# Side chains at a strand edge: a minibinder against RusA

An exposed β-strand edge poses a mixed chemical problem. Its backbone offers hydrogen bonds to any strand that can line up with it, but a binder must also accommodate the surrounding side chains, which here include leucine and valine close to aspartate and arginine. The site belongs to the crossover junction endodeoxyribonuclease RusA from Planctomycetota, and the binder is a 79-residue miniprotein. All structures and binding outcomes described here are computed, not measured.

Target sequence: MVMMLAYPPSVNHYWRHYRGRTVISREGRAFRKNVCALLGGGGPRKPPSGGRIALAMDAFPPDRRRRDLDNIQKPVLDALEHAGVYQDDSQIDLLVTRRREVVPGGRLEVDVTPLPLHRCPICGAGLN

Starting binder sequence: SEDDEDYLNLLITARVDGKPLVVKPKLHKKTGTMPVKVGDVEILIGFKSLDERIIKQAAAAVAYKLSGKPVESVSVVEQ

Backbone model:
């Protein structure tokens, strides 16, 4: 399953602390809503499987400012779970994030694939 | 050990488009992460577990992301 999403907020801007709790920020809620809309949200979808998955991301930053790749992973995983792509992000056994070139406005390409026992889920190569 | 962190030195050898591709990343066991930086290509791999099957799948993913081409074969050896 391949998706093209907006560039995510960093984890430092996705969550806020409020009255001793960690809650989703306004920026985080906007990103969740955008992800749902891009996936054609509102109608029922095929129920997500509970099986093990691989998630691959290509991150196209909006500018040349320094951005650590690990800072976008958790916001993306949260938003995809919220949109119903999978039941729980604990299903992800393999997470691959690649930095790509700068593009105006930024974007994120995401590929979610079931983990087969005998082949690479990202490239199809035989592994046994 | 050269530091306090527990990691594995891996040798990933792949065949892509009839050519060999070799990468020697460090897998950080405590965090389950494996950064790979080759030229302008920067990849971060995260593992839930250090299962050998998953590590081999990650190696194939690294080879694919580095080359942009289907991976014909892959091997992973701890050094």
């Amino acid at each position: 399953m391949v998706m093209m999403l907006a560039y995510p907020p960093s984890v430092n801007h996705y969550w806020r602390h409020y009255r001793g709790r960690t809650v989703i920020s306004r920026e985080g809620r906007a990103f969740r809503k955008n992800v749902c809309a891009l996936l054609g949200g509102g109608g029922p979808r095929k129920p997500p499987s509970g099986g093990r998955i691989a998630l691959a991301m290509d991150a196209f930053p909006p500018d040349r400012r320094r951005r650590d790749l690990d800072n976008i992973q958790k916001p993306v995983l949260d938003a995809l779970e919220h949109a119903g792509v999978y039941q729980d992000d604990s299903q992800i056994d393999l997470l691959v994030t690649r930095r790509r070139e700068v593009v105006p406005g930024g974007r994120l390409e995401v590929d979610v694939t079931p983990l087969p026992l005998h082949r690479c889920p990202i490239c199809g190569a035989g592994l046994n | 050990s050269e530091d306090d962190e527990d990691y594995l030195n891996l040798l990933i050898t792949a065949r892509v488009d009839g050519k060999p591709l070799v990468v020697k990343p460090k897998l950080h066991k405590k965090t389950g992460t494996m950064p790979v930086k080759v030229g302008d290509v920067e990849i971060l791999i995260g593992f839930k577990s250090l299962d050998e099957r998953i590590i081999k799948q990650a190696a194939a993913a690294v080879a694919y992301k580095l080359s942009g081409k289907p991976v014909e074969s892959v091997s992973v050896v701890e050094q």

In the starting model, the binder's fifth strand and the loop after it, from Glu42 to Lys48, pair with the target backbone from Arg99 back to Asp93. The binder's first helix covers target Val96 and reaches a loop near the target's C-terminus. Every mutation is in the binder, and each variant is built on, and compared with, the best design so far.

## 1. Val41Tyr and Phe47Tyr

Together, Val41Tyr and Phe47Tyr are predicted to be very damaging. Val41 only grazes target Arg98, while Phe47, at the other end of the strand, rests on target Leu94. The variant cannot be placed reliably on the target. Extra bulk at 41 or a hydroxyl in nonpolar surroundings at 47 could be responsible, but the pair does not separate them.

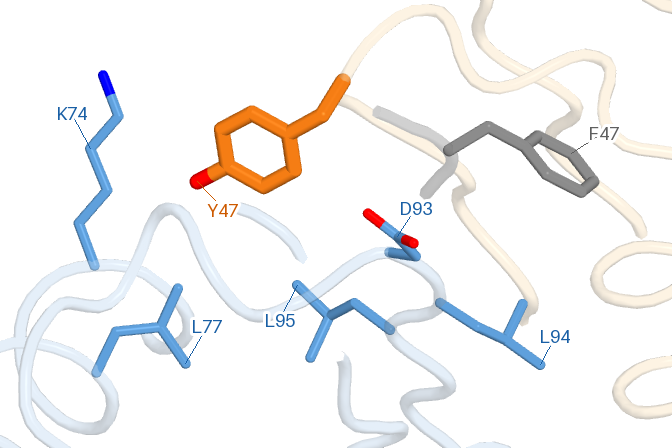
Phe47Tyr, overlaid on the earlier design's pose near target Leu77, Leu94 and Leu95, with the old side chain gray, the new one orange and target residues blue. These views use one predicted model apiece and draw its polar contacts as dashes; the text follows the consensus of the predictions, so the two can differ.

## 2. Glu42Lys

The Glu42Lys variant is predicted to bind worse than the starting design. On the pairing strand, Glu42 lies against target Leu69 and holds target Arg99 through both a backbone hydrogen bond and a salt bridge. Lysine gives no dependable pose, plausibly because it replaces that charge attraction with repulsion.

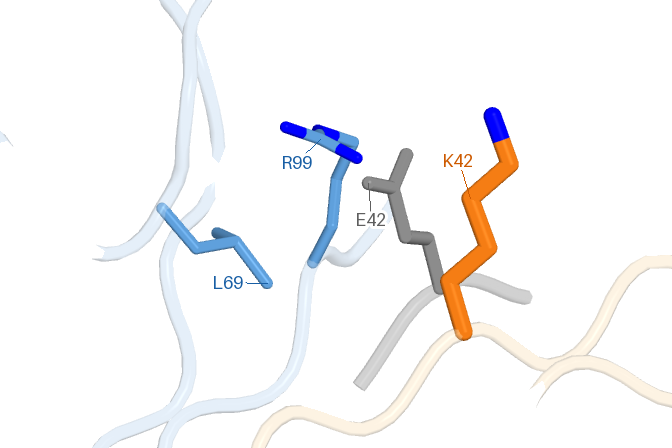
Glu42Lys beside target Leu69 and Arg99.

## 3. Ala61Ile and Tyr64Ala

The predicted effect of Ala61Ile with Tyr64Ala is strongly positive, and this becomes the best design so far. Both helix positions originally touch target Ile122, with Tyr64 also on target Cys123. Now Ile61 reaches target Val96, and Ala64 has no persistent partner.

Contacts change along the helix too: Arg53 meets target Pro116, Ile54 trades target Asp93 for Leu115, and Gln57 moves a hydrogen bond from the backbone of target Pro116 to that of Leu117. A larger aliphatic group facing the sheet and a smaller one facing the loop may seat the helix better, although neither mutation can be credited alone.

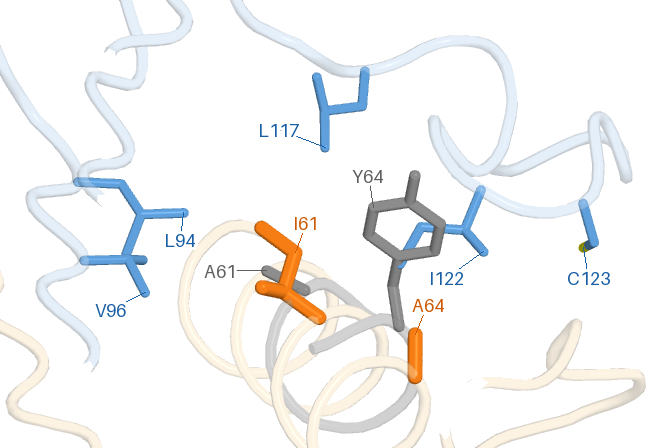
Ala61Ile and Tyr64Ala with target Val96, Leu117, Ile122 and Cys123.

## 4. Leu44Asn

Leu44Asn is predicted to weaken binding greatly. Leu44 projects from the strand onto target Leu69 and Asp70. Asparagine keeps the backbone hydrogen bond to target Thr97 but gives up that packing, and Lys48 loses its hydrogen bond to target Ser90. A short polar amide seems a poor cover for the target's leucine, even with the backbone still paired.

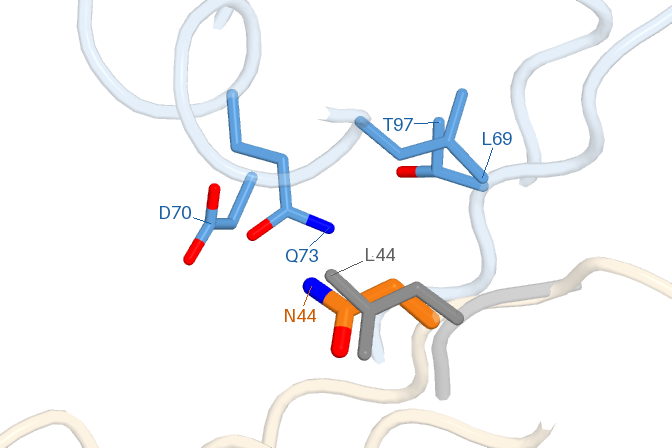
Leu44Asn among target Leu69, Asp70, Gln73 and Thr97.

## 5. Glu42Arg

With Glu42Arg, the design is predicted to bind far worse. The carboxylate that pairs with target Arg99 is gone, and the model finds no convincing arrangement of the complex. As with lysine, the likely difficulty is a positive charge facing another positive charge.

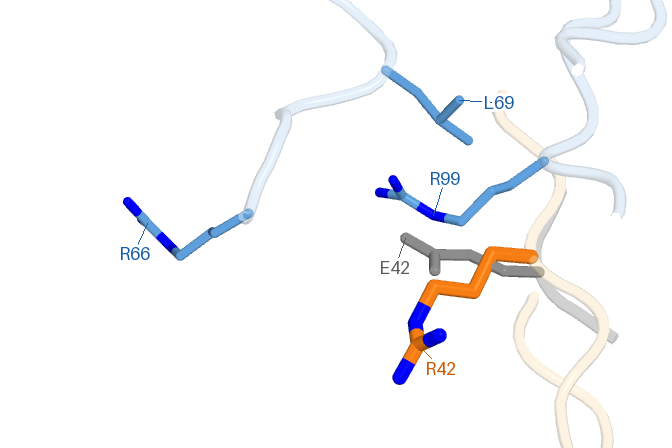
Glu42Arg near target Arg66, Leu69 and Arg99.

## 6. Lys48Met

Lys48Met has a strongly negative predicted effect. In the loop after the strand, Lys48 lies along target Asp93, pairs with its backbone and hydrogen-bonds to the backbone of target Ser90. It is also near target Arg52, so removing its charge might look helpful. Yet methionine leaves the binding mode unresolved, which suggests that lysine's polar tip suits this spot despite the neighboring arginine.

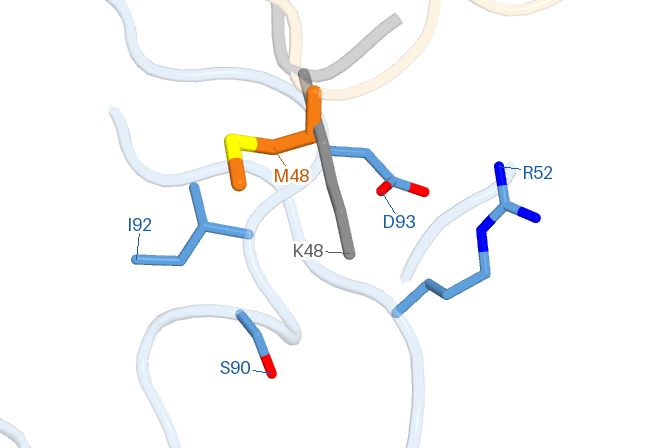
Lys48Met with target Arg52, Ser90 and Asp93.

## 7. Ala58Tyr

Ala58Tyr is predicted to be highly damaging. The methyl group of Ala58 sits on target Leu94, where the binder helix meets the target sheet. No trustworthy pose emerges with tyrosine, probably because the ring needs more room than this junction offers.

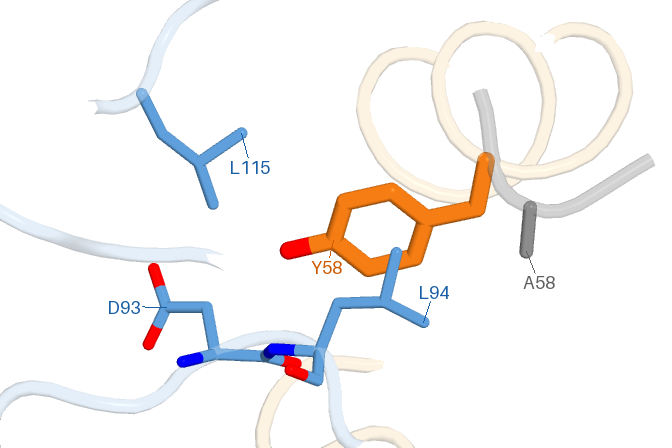
Ala58Tyr next to target Asp93, Leu94 and Leu115.

## 8. Ala58Phe and Ala64Leu

Combining Ala58Phe with Ala64Leu makes predicted binding much worse. Of these helix alanines, only Ala58 has a steady partner, target Leu94, and the variant's placement is too uncertain to read new contacts. Crowding at 58 would agree with the tyrosine result, though a contribution from Leu64 cannot be excluded.

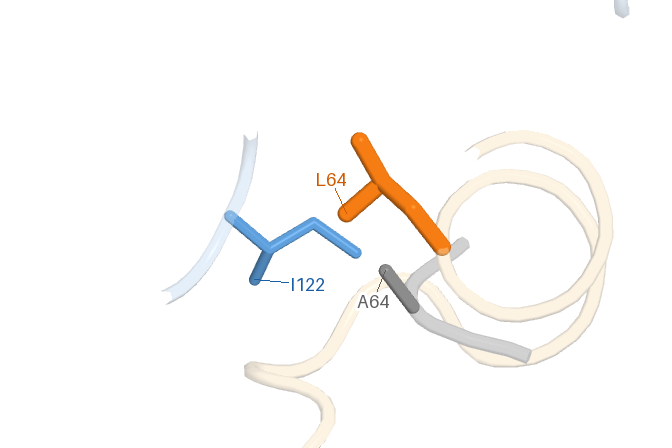
Ala64Leu and target Ile122.

## 9. Ile45Ala

Ile45Ala is predicted to be advantageous and is carried forward. On the strand, Ile45 presses against target Val96, whereas alanine only brushes target Leu95 and Val96. Meanwhile Val41 gains contact with target Arg98 and Gln57 with target Leu127, although Pro70 leaves target Cys123. The loss of local packing does not itself explain the gain. Since Ile61 also reaches target Val96, trimming residue 45 may ease crowding there.

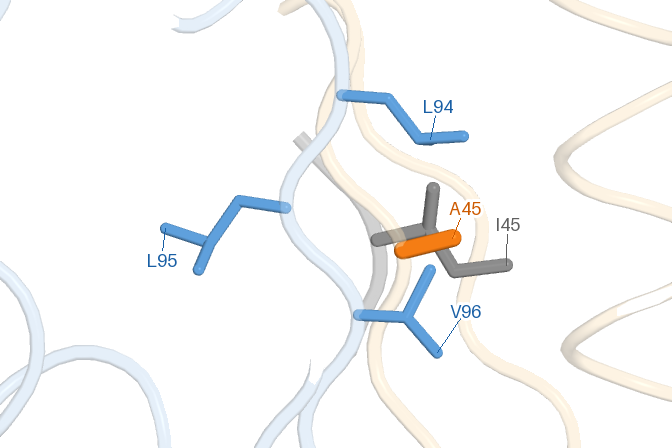
Ile45Ala opposite target Leu94, Leu95 and Val96.

## 10. Ile54Met

Ile54Met is predicted to be tolerated, with no clear gain, and is not kept. From the helix, Ile54 makes only glancing contact with target Asp93, Leu94 and Leu115. Methionine settles onto the first two, and Ile61 picks up target Leu117, while Val71 loses target Cys123. The cost of ordering a flexible side chain may offset the closer fit.

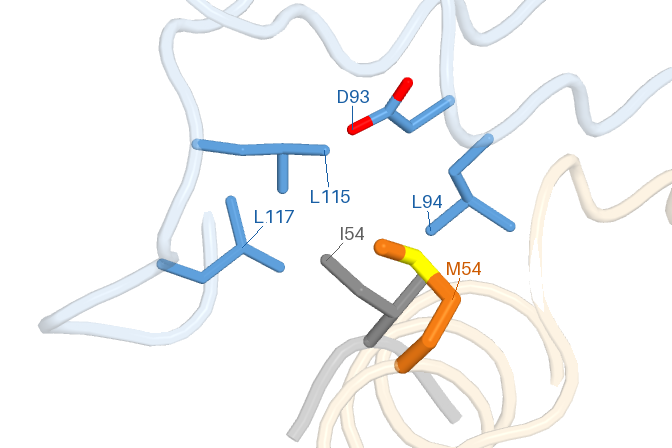
Ile54Met with target Asp93, Leu94, Leu115 and Leu117.

## 11. Lys48Trp

The Lys48Trp variant is predicted to bind much worse. Tryptophan retains the backbone pairing with target Asp93 and extends the loop's packing to target Leu77, Ile92, Leu94 and Leu95. These richer contacts do not account for the result. Taken with methionine, it suggests that a hydrophobic side chain is a poor substitute for lysine here.

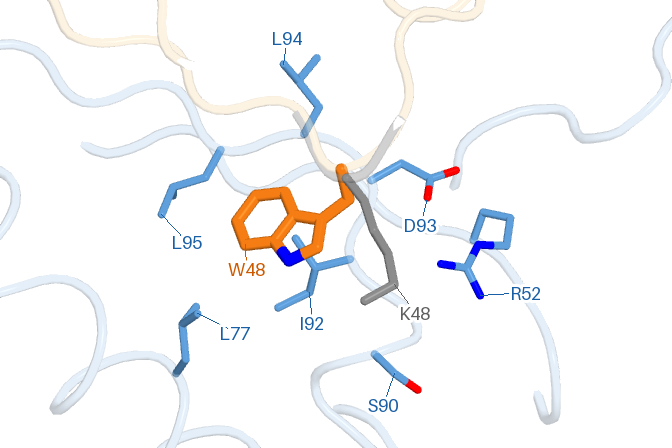
Lys48Trp amid target Arg52, Leu77, Ser90 and Ile92 to Leu95.

## 12. Ile43Lys and Arg53Gln

For Ile43Lys together with Arg53Gln, the predicted effect is large and negative. Strand residue Ile43 leans on target Arg98, while helix residue Arg53 has no lasting contact in the best design so far. The variant cannot be positioned with confidence. A lysine beside the target's arginine is the natural suspect, but that mutation is not tested alone.

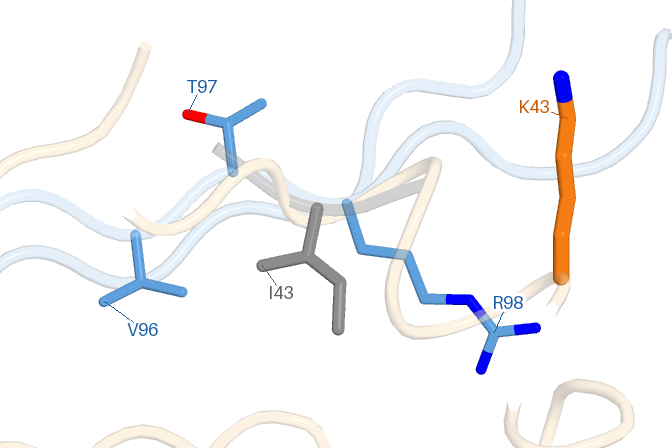
Ile43Lys, superimposed on the earlier design's pose, with target Val96, Thr97 and Arg98.

## 13. Val71Trp

Val71Trp leaves predicted binding about the same, so valine stays. This loop residue touches target Cys123, and the indole instead lies against target Arg119, Cys120 and Leu127. The rim of the interface apparently has room for a large ring, but exchanging one patch of target loop for another brings no evident benefit.

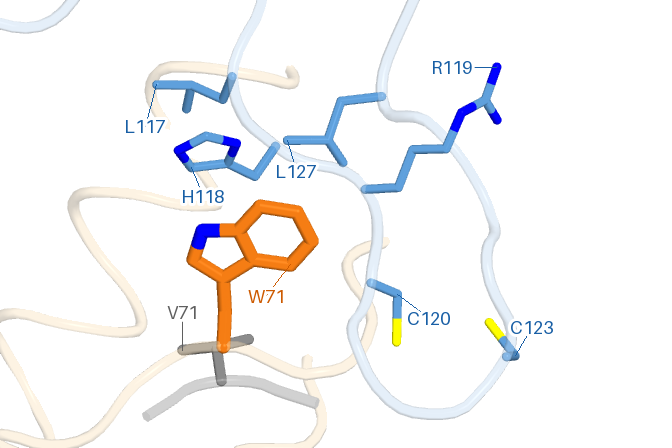
Val71Trp by target Arg119, Cys120, Cys123 and Leu127.

## 14. Leu44Thr and Arg53Ile

Leu44Thr and Arg53Ile are jointly predicted to be damaging. Threonine preserves the strand's hydrogen bond to target Thr97 and its contact with target Leu69, but no longer reaches target Asp70. Neither residue at helix position 53 engages the target steadily. Reduced packing at 44 would fit the asparagine result, although an indirect effect of Ile53 remains possible.

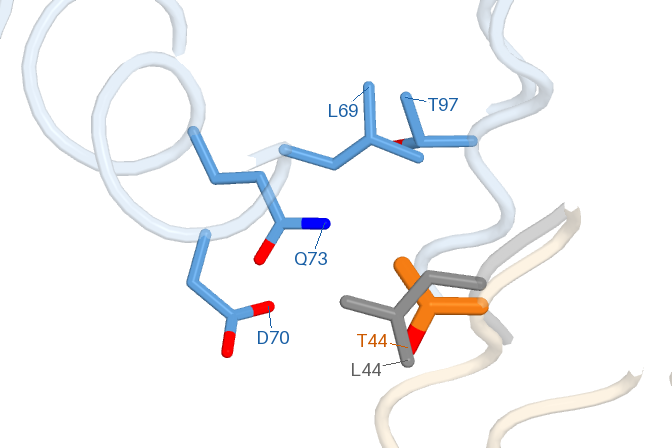
Leu44Thr facing target Leu69, Asp70, Gln73 and Thr97.

## 15. Glu42Met

Glu42Met is predicted to be severely damaging. Methionine still touches target Arg99 and pairs with its backbone, but the salt bridge and the contact with target Leu69 disappear. Because a neutral replacement also fares badly, avoiding repulsion seems insufficient: the carboxylate itself probably contributes.

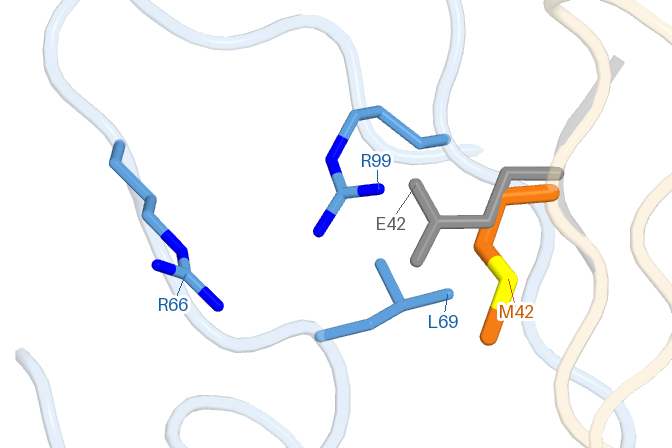
Glu42Met alongside target Arg66, Leu69 and Arg99.

## 16. Ile43His and Val71Phe

The variant carrying Ile43His and Val71Phe is predicted to bind far worse. Beforehand, Ile43 contacts target Arg98 and Val71 contacts target Cys123; afterwards, there is no reliable pose to inspect. Since position 71 accepts tryptophan, suspicion falls on losing the strand-favoring, nonpolar isoleucine at 43, though this remains an inference.

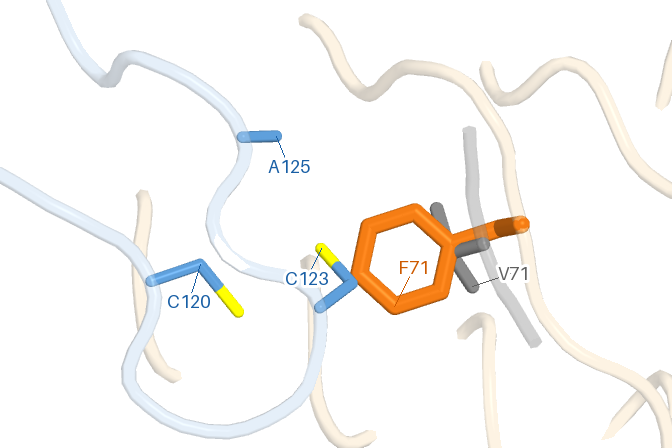
Val71Phe, mapped onto the earlier design's pose, near target Cys120, Cys123 and Ala125.

## 17. Ile54Leu

Ile54Leu has a positive predicted effect and joins the best design so far. Where isoleucine skims the surface, leucine fits against target Asp93 and Leu94. Ile61 also gains target Leu117, and Pro70 returns to target Cys123. Methionine makes similar local contacts without a gain, so leucine's advantage may lie in its shape: it is less flexible than methionine and better suited to a helix than isoleucine.

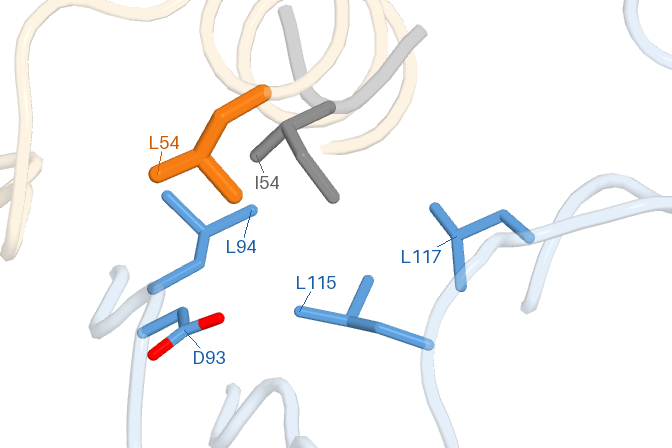
Ile54Leu near target Asp93, Leu94, Leu115 and Leu117.

## 18. Ala58Gln

Predicted binding falls sharply with Ala58Gln. Glutamine keeps contact with target Leu94 and adds a hydrogen bond to target Asp93, but the binder shifts. Leu54 comes away from target Asp93 and Leu94, and Ile61 from target Val96. As the aromatic replacements also suggest, a large residue here seems to keep the helix from seating.

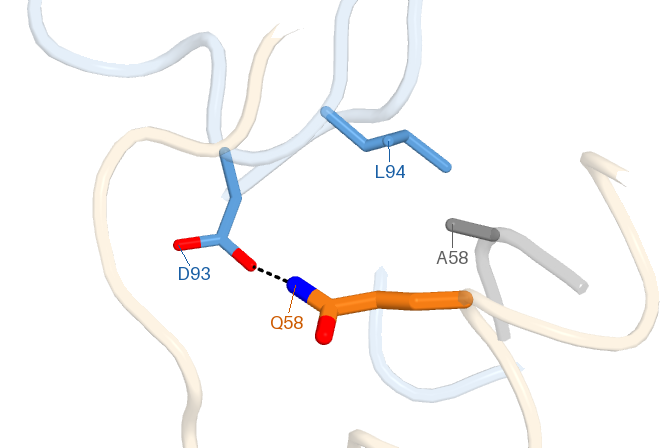
Ala58Gln beside target Asp93 and Leu94.

## 19. Gln57Leu and Lys65Phe

Gln57Leu with Lys65Phe is predicted to be roughly neutral, and neither is retained. On the helix, Leu57 gives up glutamine's hydrogen bond to the backbone of target Leu117 and nestles among target Leu94, Leu117 and Leu127. Phe65 loses lysine's salt bridge to target Asp58 but stays against target Val96 and Arg98. Nonpolar packing may compensate for the lost polar interactions, or the two mutations may cancel each other.

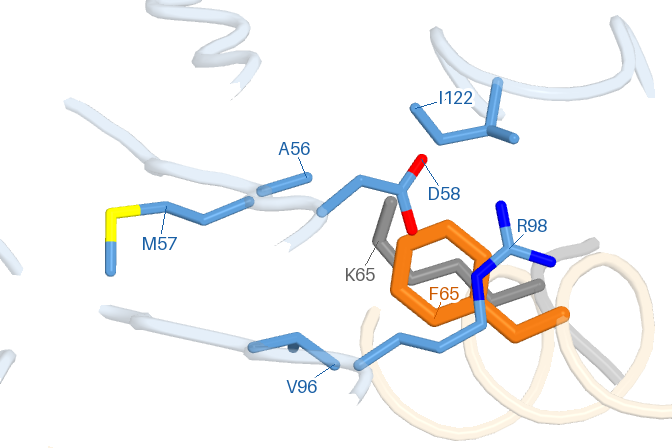
Lys65Phe with target Ala56, Asp58, Val96 and Arg98.

## What this target asks of a binder

The best design overall is variant 17, which carries Ile45Ala, Ile54Leu, Ala61Ile and Tyr64Ala. It is predicted to bind far better than the start, and its interface is modelled with confidence.

Final binder sequence: SEDDEDYLNLLITARVDGKPLVVKPKLHKKTGTMPVKVGDVEILAGFKSLDERLIKQAAAIVAAKLSGKPVESVSVVEQ

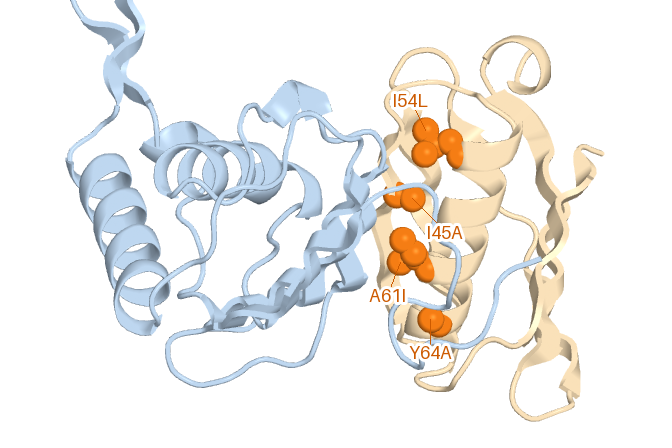
The whole final complex, with the target pale blue, the binder pale orange and the side chains that differ from the start as orange spheres.

The predictions favor backbone pairing from binder positions 42, 44, 46 and 48 to target Arg99, Thr97, Leu95 and Asp93, supported by particular side chains. These are glutamate at 42 for target Arg99, leucine at 44 to cover target Leu69 and Asp70, and lysine at 48. Ile43 and Phe47 also look worth keeping, although their evidence comes only from paired mutations.

Where the helix meets the target sheet, the models prefer medium aliphatic residues interleaved with small ones: Leu54 and Ala58 on target Leu94, alanine at 45, and Ile61 on target Val96 and Leu117 in combination with Ala64. There is more latitude at 71, and at 57 and 65 when changed together.

The predictions argue against removing or reversing the charge at 42, short polar residues at 44, hydrophobic replacements at 48 and bulk at 58. A new hydrogen bond or a broader contact is not enough by itself, and is most likely to help when the strand and helix can both stay seated.